The target is a DUF2796 domain-containing protein from Thauera terpenica, possibly just one domain of it.

Target sequence: MAGGLASASPVHADAAHEHGVAVLRVVSEGATLMIEFVSPLDNLVGFEHAPRTDAQRTAMGAAQARLRDAAALLQLSAEAECVLQEVVLESPWLQGARDEHDRGQDHDHDVSPDHEHASAPSAAHAEMVALYHYECAAPHKLERLHTRLFDAFPRLHEVRAQSATAKGQGAATLKPATPYLYW

The site lies almost entirely on β-strands, where hydrophobic residues such as V27, M34, V88 and L131 sit among charged ones such as R25, E29, E36 and E90. The binder, a 72-residue miniprotein, meets it with its second and third helices.

Starting binder: MTEEEFERMKREIVAELEPYVDDPGELRRFARRMIKALRERLRSGEISEETYVRLGIAMLRLRREARERRRR

Nothing here is measured: the structures are computed, and each outcome comes from comparing modelled interfaces. Every variant carries mutations in the binder and is judged against the incumbent, the best design so far.

How does the starting binder fare with R43G, Y52K and L60I?

Result: It underperforms badly in silico. Originally, R43 forms a salt bridge with target E127, Y52 hydrogen-bonds to target E36, and L60 rests on target M34, L131 and H133. The variant has no reliable placement, and the three mutations cannot be separated.

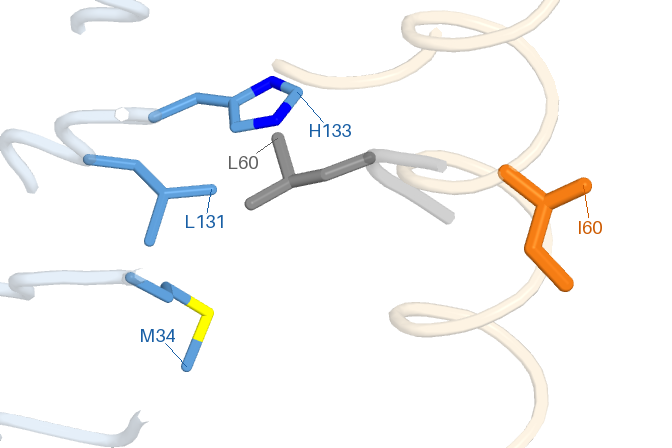
L60I overlaid on the earlier pose by target M34, L131 and H133, with the old side chain gray, the new one orange and target residues blue. Throughout, dashed lines are the polar contacts of just the one model drawn; the discussion ignores those that don't recur across predictions.

What happens with K36R, E49D and I57V?

Result: This variant comes out ahead in the prediction and becomes the incumbent. It docks differently. R36 adds a salt bridge to the lysine's packing against target E90, plausibly helped by its broad guanidinium group. D49 still pairs with target R25 and also touches Q162, while the smaller V57 keeps target V27 but loses M34. The credit belongs to the set.

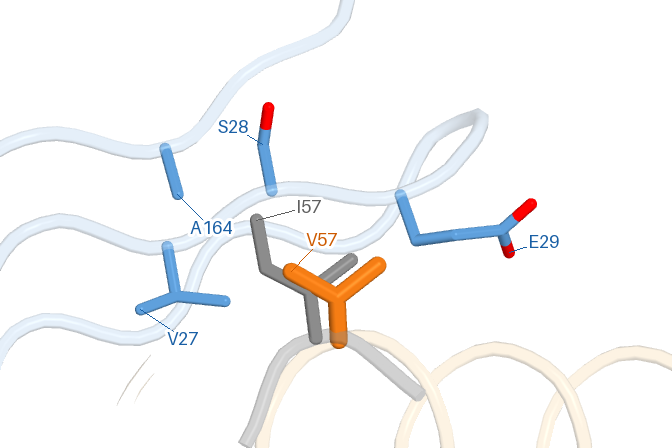
I57V near target V27, E29 and A164, with the old binder overlaid on the new pose.

What do R54W and R64L do?

Result: The variant is far less likely to bind, by the model, which finds no dependable pose. R54 only grazes target Q169, but R64 forms a salt bridge with target E29 that leucine cannot make. That loss may contribute.

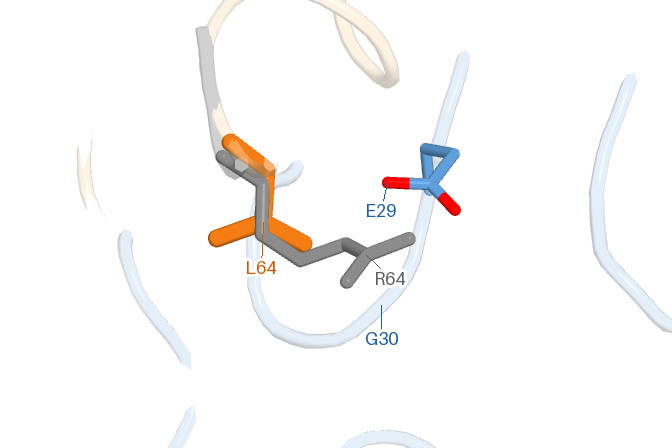
R64L overlaid on the earlier pose, near target E29 and G30.

How does the pair L42W and E50H compare?

Result: It comes out far behind in the prediction. L42 and E50 have only faint contact with target R25 and Q169, respectively. In a different pose, W42 lies against target H12 and R25, and H50 against target V27. The added contacts do not explain the drop.

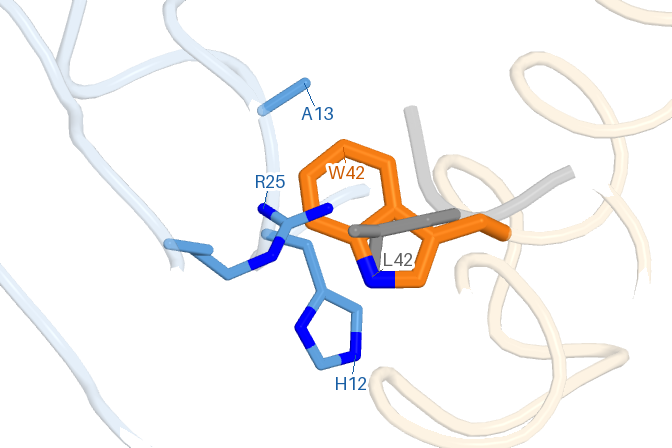
L42W beside target H12, A13 and R25.

What follows from R32Y with V53G?

Result: The variant outperforms the incumbent in silico and replaces it. In helix 2, R32 pairs with target E86 and touches V88. Y32 instead spreads over target M34, E86, V88, L131 and H133, hydrogen-bonding to E86 and H133. A ring tipped with a hydroxyl seems suited to this hydrophobic patch with polar edges.

In helix 3, G53 gives up most of valine's contact with target A164, perhaps making room as the pose shifts. Binder I35, R39 and L42 gain packing, while D49 loses its bridge to target R25. Neither mutation is tested alone.

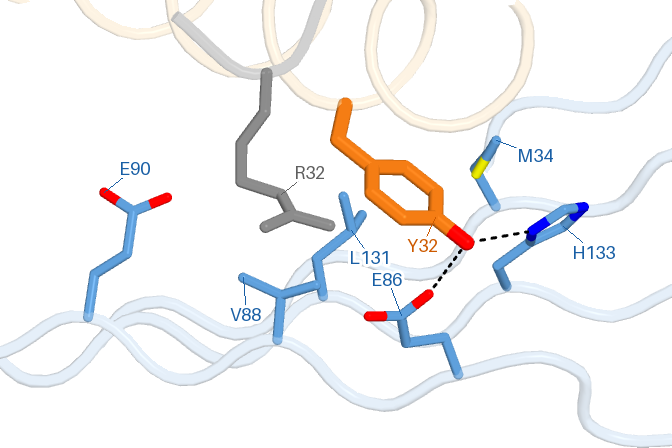
R32Y among target M34, E86, V88, L131 and H133.

Where do G56Y and L60M leave the design?

Result: Far behind the incumbent in the prediction. G56 hardly reaches target V27, whereas Y56 covers target M34 and L131. L60 spans target V27, S28, E29, T32 and M34, but M60 meets M34 and H133. The pose shifts and binder Y32 loses target M34 and H133, suggesting that the new side chains compete for its patch.

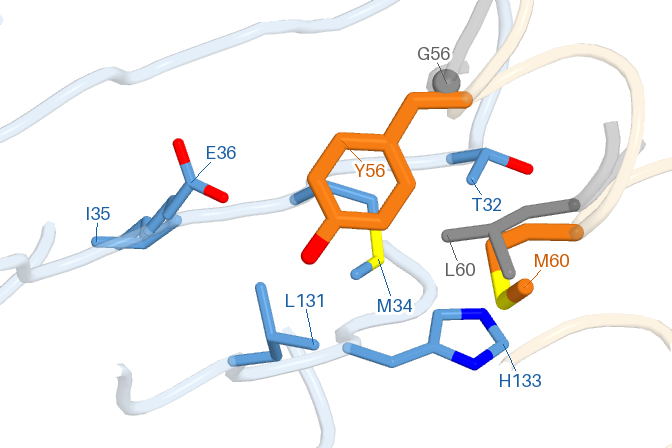
L60M and G56Y near target M34, L131 and H133, with the old binder overlaid on the new pose.

What is the effect of R33A and E50L?

Result: The variant is level in silico, so the incumbent stays. Position 33 has no lasting target contact either way. L50 trades a backbone hydrogen bond to target Q169 for packing against it. Binder Y32 again loses target M34 and H133, perhaps offset here by gains such as a bridge from binder D49 to target R25.

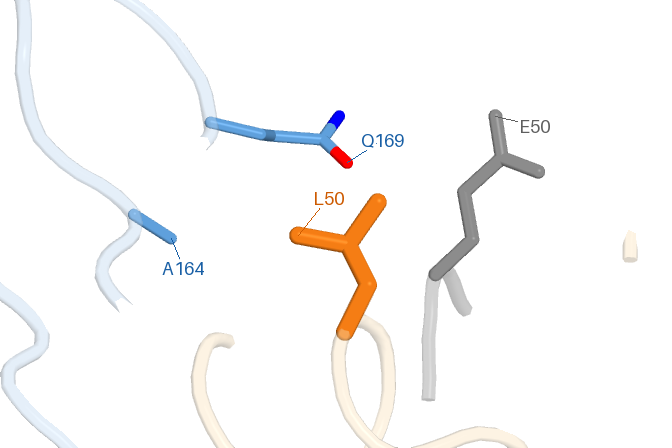
E50L beside target A164 and Q169.

And R33A together with T51A and R61K?

Result: This combination is less likely to bind, by the model. Positions 33 and 51 make no persistent target contact. K61 still touches target E29 but lacks arginine's salt bridge, and binder Y32 loses its hydrogen bond to target H133. Since R33A was tolerated before, R61K is a reasonable suspect, though T51A is not excluded.

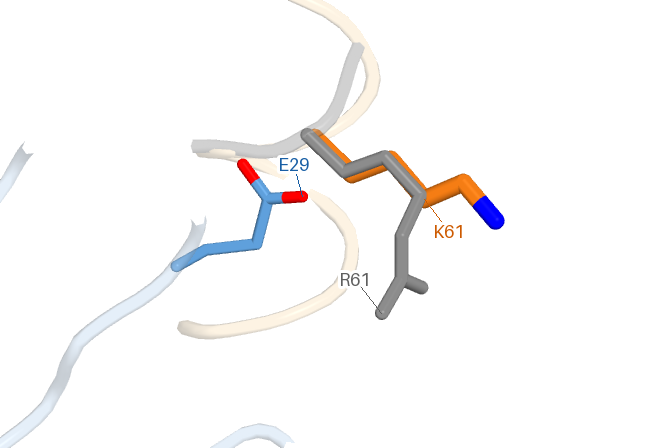
R61K beside target E29.

How do Y32F, R54K and L60I perform?

Result: They underperform by a wide margin in silico. Lacking the hydroxyl, F32 loses the hydrogen bonds to target E86 and H133 and packs only on V88 and L131. The β-branched I60 leaves target V27, S28 and E29, keeping T32 and M34 and adding H133. Position 54 stays peripheral. Either of the changes at 32 and 60 could underlie the shifted pose.

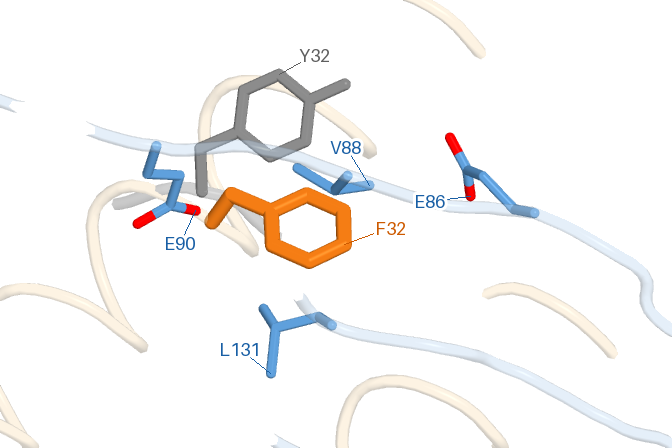
Y32F near target E86, V88 and L131, with the old binder overlaid on the new pose.

What comes of I35L and E50D?

Result: The prediction is about even, and neither is kept. L35 retains target L131 and adds M34. D50 retains the backbone hydrogen bond to target Q169 and adds a further bond to it. These conservative swaps enrich the contacts without a computed benefit.

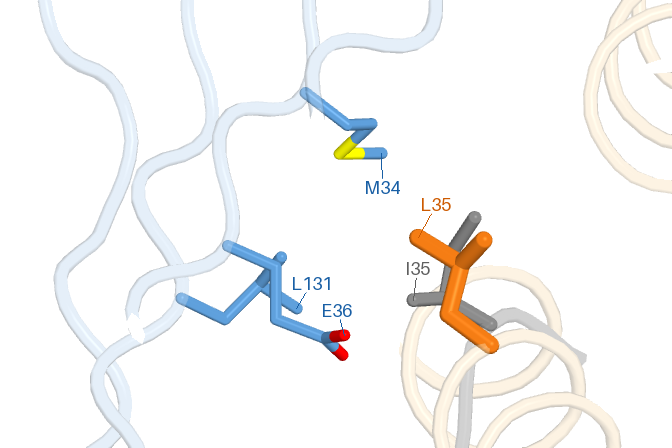
I35L beside target M34, E36 and L131.

How does the model treat R28M, Y52P and R61L?

Result: It rates the variant much less likely to bind. No trustworthy pose emerges. In the incumbent, R28 touches target H133, Y52 packs on target R25 and hydrogen-bonds to E36, and R61 pairs with target E29. Leucine cannot form that pair, and proline may also distort helix 3.

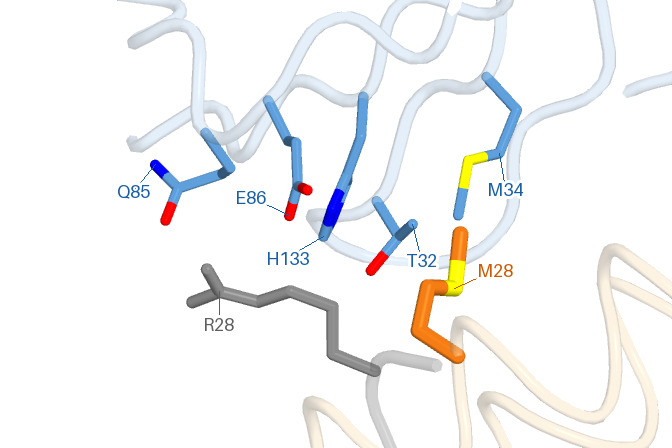
R28M overlaid on the earlier pose, near target Q85, E86 and H133.

What about Y52R with L60D?

Result: The pair falls far behind in the prediction, with no convincing placement. Arginine would replace the ring lying against target R25 with a like charge. Aspartate would put a carboxylate where leucine covers target V27 and M34, close to acidic E29. Both are plausible liabilities.

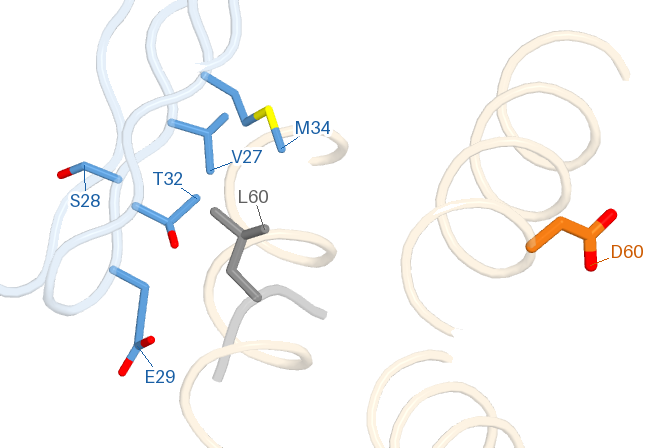
L60D overlaid on the earlier pose, near target V27, E29 and M34.

How do R36Q, L42T and V57I compare?

Result: The variant underperforms heavily in silico. Neutral Q36 loses the salt bridge to target E90, and T42 no longer reaches target R25. In a different pose, position 57 goes from target E29 and A164 to V27, S28, E29 and T32. The mutations reverse or remove several incumbent features at once, so the cause is uncertain.

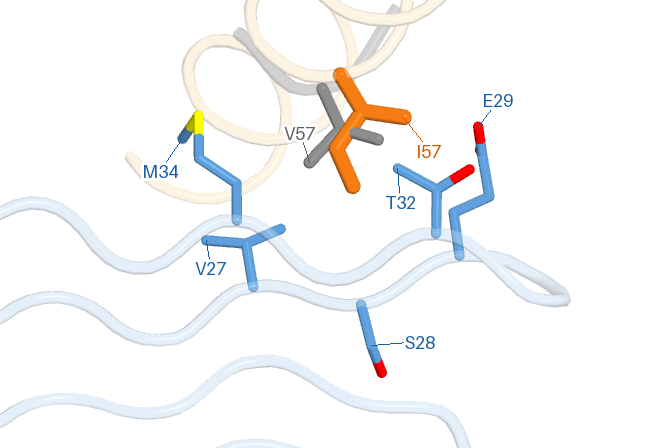
V57I near target V27, E29 and T32, with the old binder overlaid on the new pose.

What do R54A and R64E change?

Result: The design comes out behind in the prediction. Position 54 still just brushes target Q169. E64 loses the bridge to target E29, which a like charge would tend to repel. A new bridge from binder R67 to target E135 apparently does not compensate.

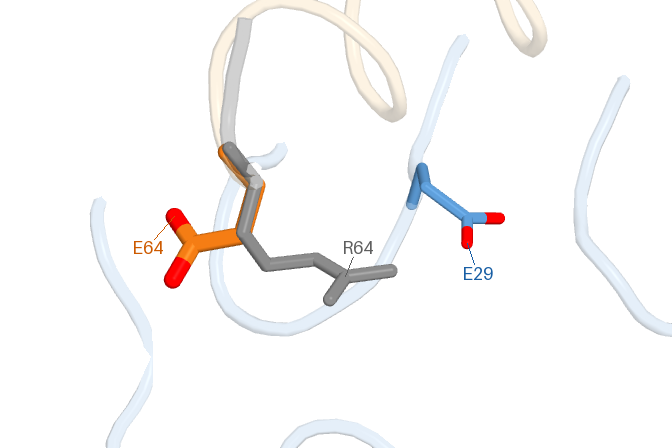
R64E near target E29.

What happens with V14L, E40R and D49E?

Result: By the model, binding is about equally likely, and the incumbent remains. Positions 14 and 40 have no stable target contact. The longer E49 keeps target Q162 and bridges to R25, so regaining that bridge brings no evident net advantage.

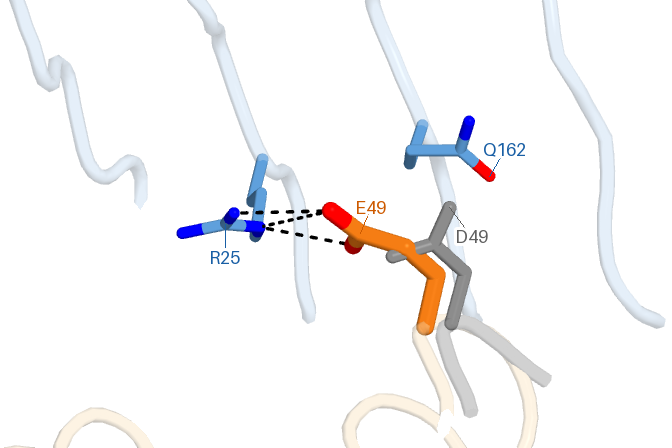
D49E beside target R25 and Q162.

How do R54E and R63K fare?

Result: They tie with the incumbent in silico and are not adopted. K63 loses only slight contact with target T32, H133 and E135. Position 54 still skims target Q169 despite its reversed charge. This tolerance suggests that position 64 mattered more when the two were mutated together.

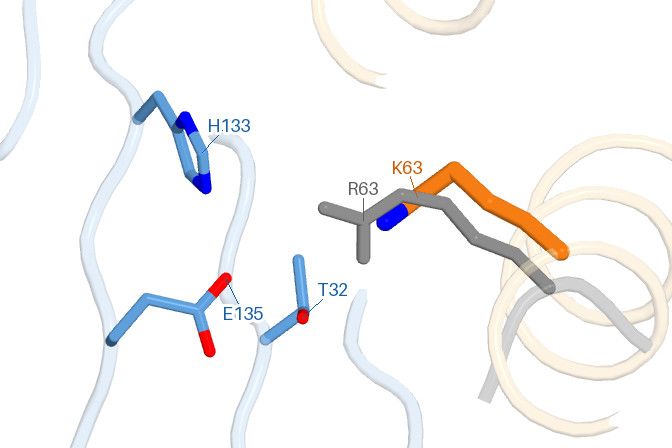
R63K near target T32, H133 and E135.

The best design overall carries R32Y, K36R, E49D, V53G and I57V. It comes out far ahead of the start in the prediction, with a confidently modelled interface.

Final binder: MTEEEFERMKREIVAELEPYVDDPGELRRFAYRMIRALRERLRSGEISDETYGRLGVAMLRLRREARERRRR

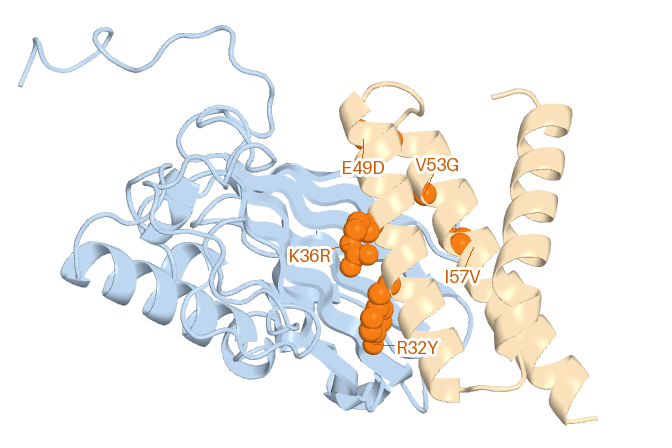
The final complex, with the target pale blue, the binder pale orange and side chains that differ from the start as orange spheres.

What does this target want from a binder? Mutations came in groups, so each preference is an inference. The predictions favor tyrosine at binder position 32, covering target M34, V88 and L131 and bonding to E86 and H133, with isoleucine or leucine at 35. They favor leucine at 60 over target V27 and M34, and tyrosine at 52 against target R25 and E36.

Around these, the modelled interface uses arginines to meet the target's acids: 36 with E90, 39 with E36 and E90, 43 with E127, and 61 and 64 with E29. Binder positions 33, 40, 49, 50, 54 and 63 tolerate some change. The predictions favor keeping 53 and 56 small, 57 as valine and 42 as leucine, and avoiding proline in helix 3, acids near target E29, and bulk that crowds the patch under binder Y32.